Shaping a nanobody against a YbjN domain protein

A lone tryptophan sits in a helix near the end of the target, a YbjN domain-containing protein from Catalimonadaceae. The site around it takes in a second helix, a neighbouring loop and the C-terminal tail.

Target sequence: MDLLQFLQNLAEELEGSFSEYDEHTSVIVVPMKDGRFQSVQGKIHSLDDQDTKMITFTSKVCPYYHQMDLVDFMTENKKMIFSKFTVDNTFIKTEASVFLEFVSDHNKNFLKDMIHEVAEMADKWEHKLTGLDVF

Starting nanobody: QVQLVESGGGLVQAGGSLRLSCAASGSIESFNRIGWYRQAPGKQRELVAAIILGVITNYADSVKGRFTLSRDNAKNTVYLQMNSLKPEDTAVYYCNVLKDGDYWGQGTQVTVSS

All structures and outcomes here are computed from models of the binding interface, not measured.

At the start, the nanobody's CDR2 residues I52, L53, V55 and I56 cover a patch formed by target Y65, Q67, M68, F73 and L129. CDR1 reaches target D72 and K128, while framework and CDR3 residues meet the tail. Each mutant is made from the baseline, the best design so far, and compared with it. All substitutions are in the nanobody.

1. What does L53I do in CDR2? It gives a far poorer predicted binder. L53 rests against target M68, F73 and L129, whereas the mutant cannot be placed reliably on the target. Isoleucine is just as hydrophobic but branches nearer the backbone, which suggests that this patch is sensitive to shape.

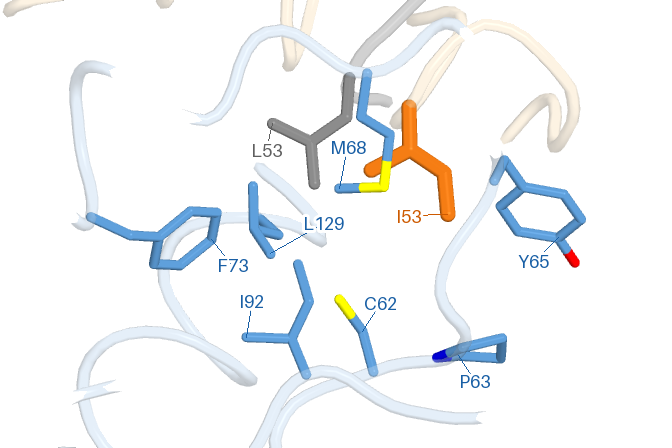
L53I near target M68, F73 and L129, with the old side chain gray, the new one orange and target residues blue. In every panel, a dashed line is a polar contact in that particular model; the text counts only contacts that most of the models share.

2. How do E29D and R33K fare together in CDR1? This mutant is a much poorer predicted binder, with no dependable pose. E29 only grazes target D69, but R33 hydrogen-bonds to the backbone of target K128 and lies against G131. Both charges are preserved, so arginine's flat, hydrogen-bonding tip may be what is missed, though the two substitutions are not separated.

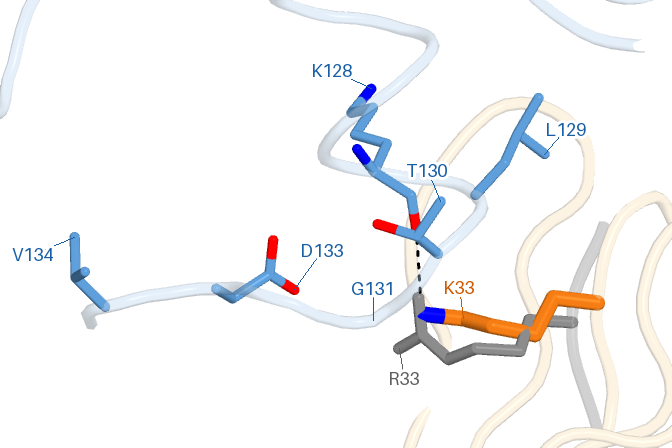
R33K beside target K128, L129, T130 and G131.

3. What comes of N32L in CDR1? The result is a better predicted binder, and it becomes the baseline. N32 hydrogen-bonds to target D72. Leucine gives up that bond but stays against the aspartate and also reaches target W125 and L129. Covering these nonpolar side chains apparently outweighs the lost polar contact.

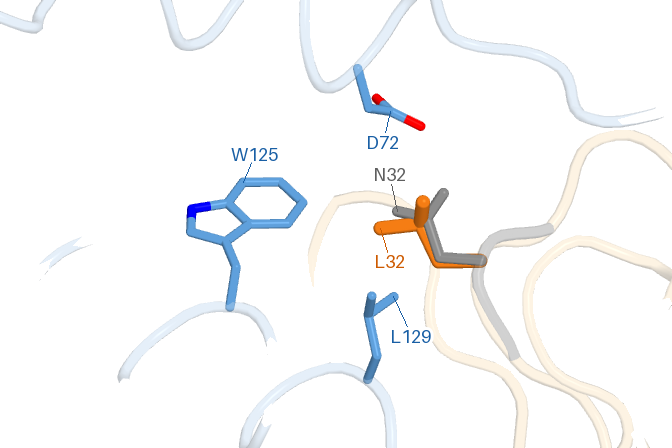
N32L among target D72, W125 and L129.

4. What if S30R in CDR1 joins T57I in CDR2? The pair makes a better predicted binder, and both are carried forward. S30 brushes target D69, and arginine brushes both D69 and D72. Position 57 makes no lasting contact either way. A positive charge near two aspartates could help, but such faint contacts do not establish which substitution matters.

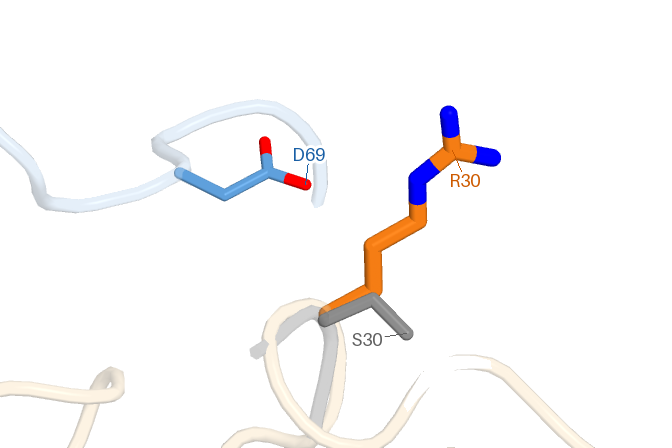
S30R near target D69.

5. How does the baseline take I52L in CDR2 with N96F in CDR3? The mutant is a far poorer predicted binder and has no trustworthy placement. I52 sits against target L129, while N96 has no regular partner on the target. Altered branching could spoil the CDR2 fit, or the large ring could disturb the nanobody itself.

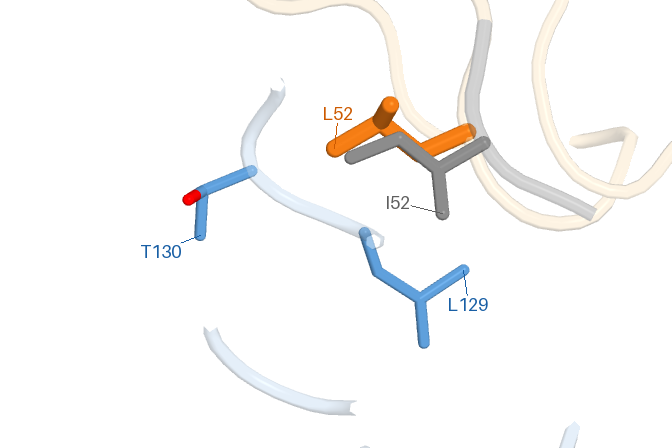
I52L beside target L129 and T130.

6. And if I52L comes with R30K? Again the mutant is a much poorer predicted binder that cannot be docked with confidence. Lysine keeps the charge of R30, which only skims target D69 and D72. That points tentatively to I52L and a disturbed fit against target L129.

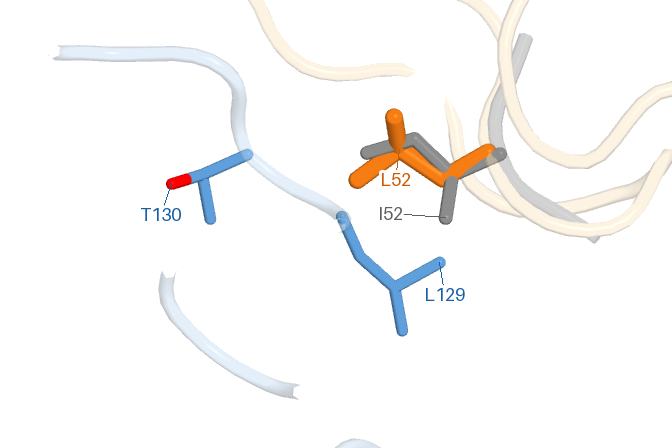
I52L with target L129 and T130.

7. What about I52L with L98I in CDR3? This too is a far poorer predicted binder, and its pose is unresolved. In the baseline, I52 and L98 lean on adjacent target residues, L129 and K128 respectively. I52L is common to three large losses and is the likeliest cause, although it is not tested alone.

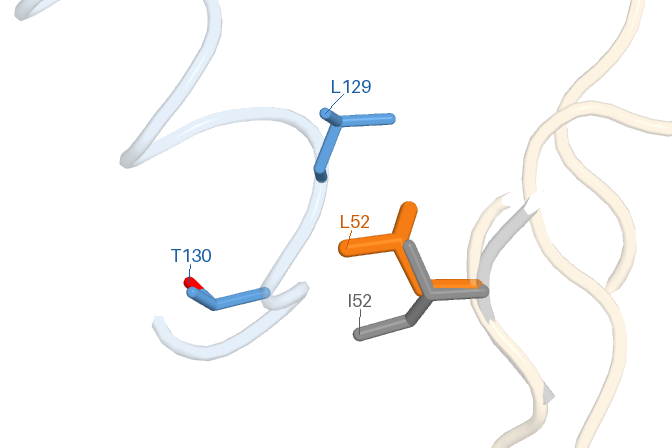
I52L near target L129 and T130, with the mutant laid onto the earlier design's pose.

8. Where do L32N and the CDR2 substitution I56S lead? They lead to a much poorer predicted binder. Asparagine recovers its hydrogen bond to target D72 but loses W125 and L129. At position 56, serine keeps target Y65 but loses M68. Both reduce nonpolar contact, and gains elsewhere, including a backbone hydrogen bond between L53 and target D69, seem not to compensate.

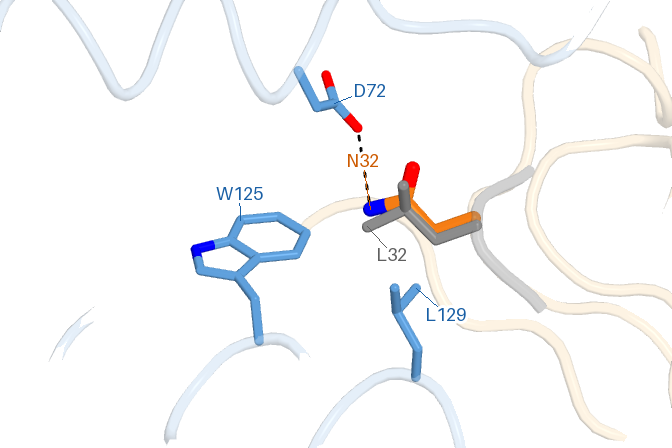
L32N among target D72, W125 and L129.

9. What effect does E29T have? It yields a poorer predicted binder. E29 has no persistent target contact in this baseline, and threonine only grazes target D69, while V55 picks up target Q67. These contacts do not explain the decline.

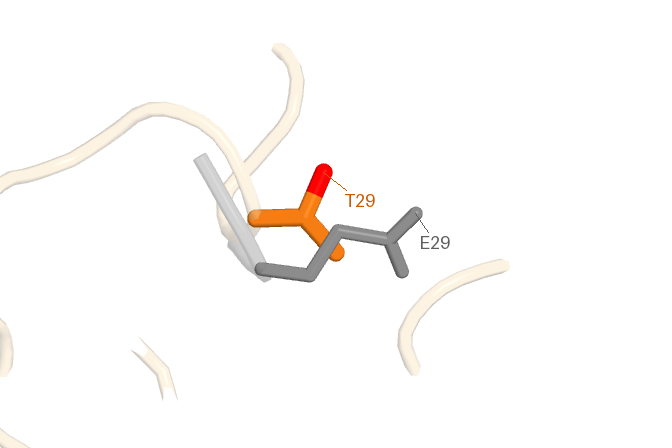
E29T, with no target residue close enough to be drawn.

10. What happens with R30S and L32E? The mutant is a far poorer predicted binder, without a credible pose. It removes a positive charge near target D69 and D72, and puts a negative one where leucine meets target D72, W125 and L129. Repulsion and lost hydrophobic contact are both plausible causes.

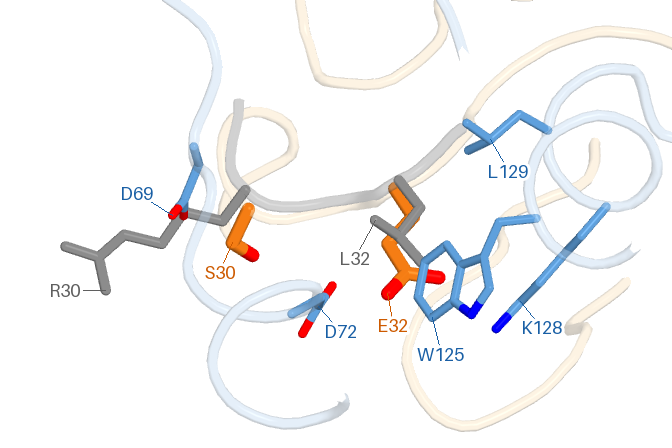
L32E and R30S near target D69, D72, W125 and L129.

11. How do I52T and V55H play out in CDR2? They produce a much poorer predicted binder whose position on the target is uncertain. Beforehand, I52 touches target L129, and V55 touches target Y65 and M68. More polar side chains probably suit this greasy surface less well, but either substitution could be responsible.

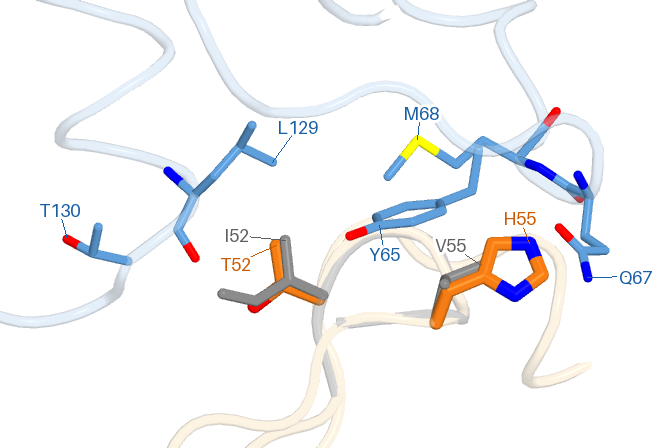
V55H and I52T near target Y65, M68 and L129, with the mutant laid onto the earlier design's pose.

12. What follows from R30T with R33S? A far poorer predicted binder follows, with no reliable pose. Both CDR1 arginines give way to short, neutral side chains. Serine is unlikely to reach the backbone of target K128 as R33 does, and losing the charge near target D69 and D72 may add to the cost.

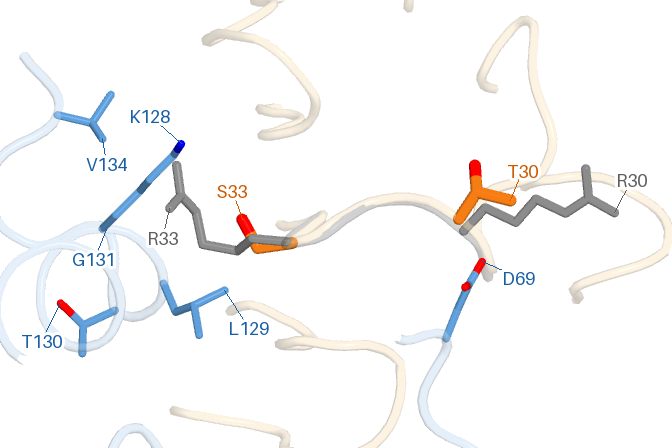
R33S and R30T near target D69, K128 and G131, with the mutant laid onto the earlier design's pose.

13. How does R30K with L53F compare? It is a poorer predicted binder. Lysine forms a salt bridge with target D69, and phenylalanine keeps target M68, F73 and L129 while adding C62, L70 and I92. However, the nanobody's L32 loses target D72 and L129. The bulkier ring may gain its contacts at the expense of CDR1, though its effect is not isolated.

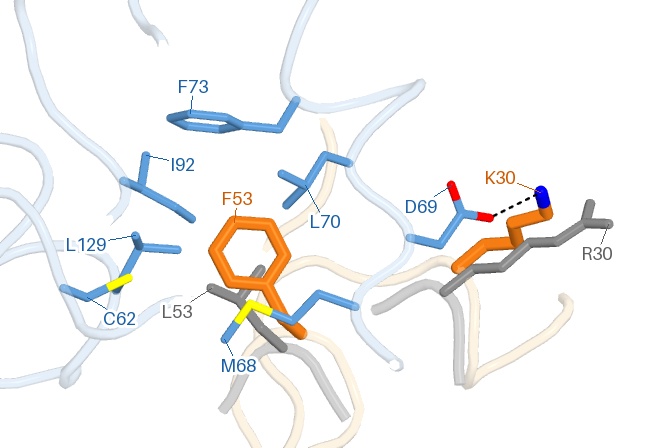
L53F and R30K among target C62, M68, D69, L70, F73, I92 and L129.

14. What do L32F and V55Y bring? Together they make a much poorer predicted binder that finds no convincing placement. L32 lies against target D72, W125 and L129, and V55 against target Y65 and M68. An aromatic ring may be too large for one or both spaces.

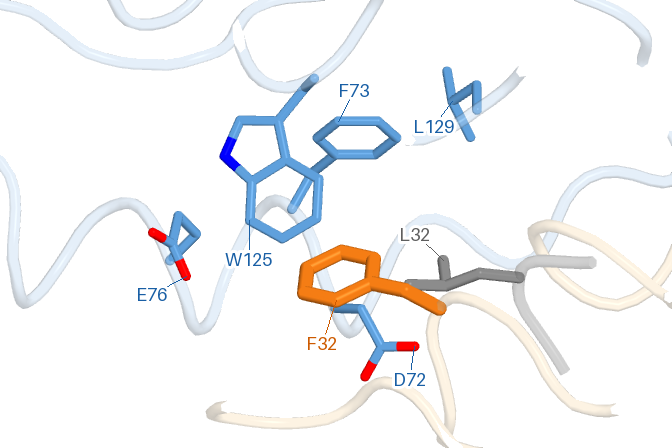
L32F near target D72, F73, E76, W125 and L129.

15. And L32V with V55L? This mutant is also a far poorer predicted binder with an uncertain pose. Valine at 32 may fall short of target W125 and L129, while leucine at 55 may crowd target Y65 and M68. Keeping both positions hydrophobic is apparently not enough.

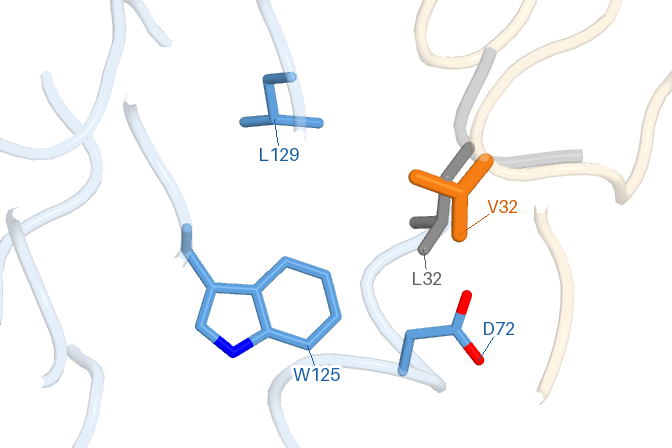
L32V beside target D72, W125 and L129.

16. What does I56S do alone? By itself it gives a much poorer predicted binder. I56 rests on target Y65 and M68, but serine holds neither, and the pose shifts. The framework gains some contacts with the target's tail, while L53 loses target F73 and V55 loses target M68. I56 therefore seems to help seat CDR2 as a whole.

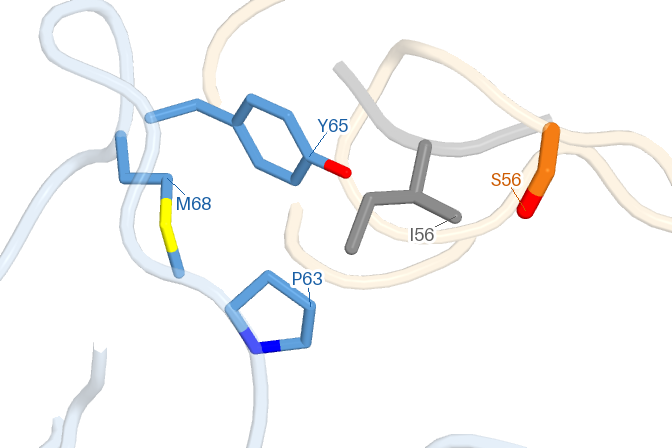
I56S near target P63, Y65 and M68.

17. How does K99T in CDR3 turn out? It is a far poorer predicted binder. Neither lysine nor threonine contacts the target steadily. Elsewhere, L32 loses target L129 and V55 gains target Q67. The effect may be indirect, as the contacts do not account for its size.

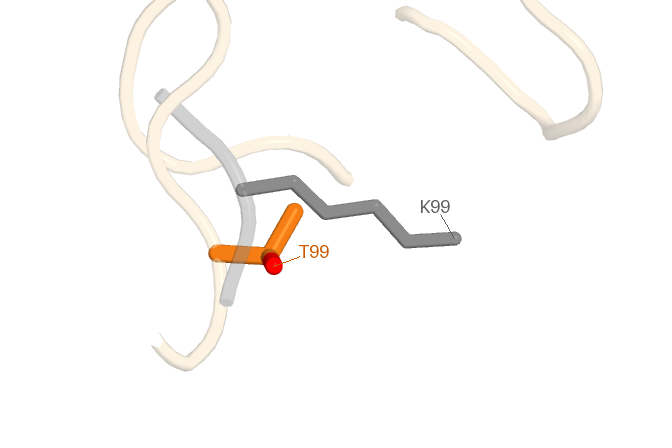
K99T, with no target residue near enough to be drawn.

18. What if K99T comes with D100G? The pair gives a better predicted binder, and both are kept. Neither K99 nor D100 has a steady target contact, but in a shifted pose T99 hydrogen-bonds to target D69, and the G100 backbone to target D72. R30 gains a backbone hydrogen bond with target D69, and L32 trades target W125 for F73, while L53 loses target F73 and V55 loses target M68. Since K99T alone is harmful, D100G makes the difference in this pairing, perhaps by removing a repelling charge and letting the loop bend.

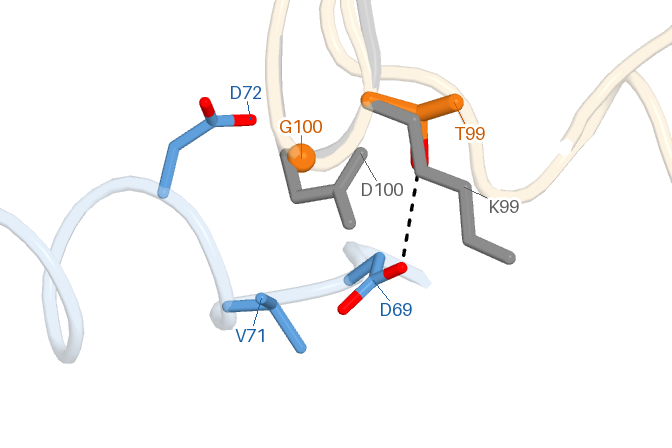
K99T and D100G near target D69, V71 and D72, with the old binder laid onto the new pose.

The best design overall carries S30R, N32L, T57I, K99T and D100G. It is a far better predicted binder than the starting nanobody, and its interface is modelled with moderate confidence.

Final nanobody: QVQLVESGGGLVQAGGSLRLSCAASGSIERFLRIGWYRQAPGKQRELVAAIILGVIINYADSVKGRFTLSRDNAKNTVYLQMNSLKPEDTAVYYCNVLTGGDYWGQGTQVTVSS

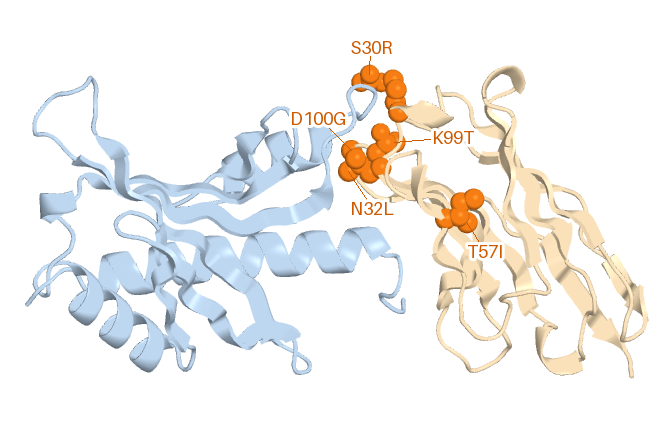
The whole final complex, with the target pale blue, the binder pale orange and side chains that differ from the start as orange spheres.

What, then, does this target want from a binder? The predictions favor closely fitted aliphatic side chains over target Y65, M68, F73 and L129: leucine at nanobody positions 32 and 53, isoleucine at 52 and valine at 55. Isoleucine at 56 matters in the earlier pose, though it has no steady contact in the final one.

Near target D69 and D72, they favor arginine at 30, which arrives together with T57I, and threonine at 99 when glycine follows at 100, with the CDR3 backbone supplying hydrogen bonds. Toward the target's C terminus, R33, Y37 and R45 hydrogen-bond to the backbone of target K128, G131 and F135 respectively, and D102 forms a salt bridge with target K128.

The predictions disfavor polar or aromatic replacements on the hydrophobic patch, an acidic residue facing the target's aspartates, and the loss of R33, although much of that evidence comes from paired substitutions. Even exchanging leucine for isoleucine can be costly, and extra contacts at one position need not make a better predicted binder.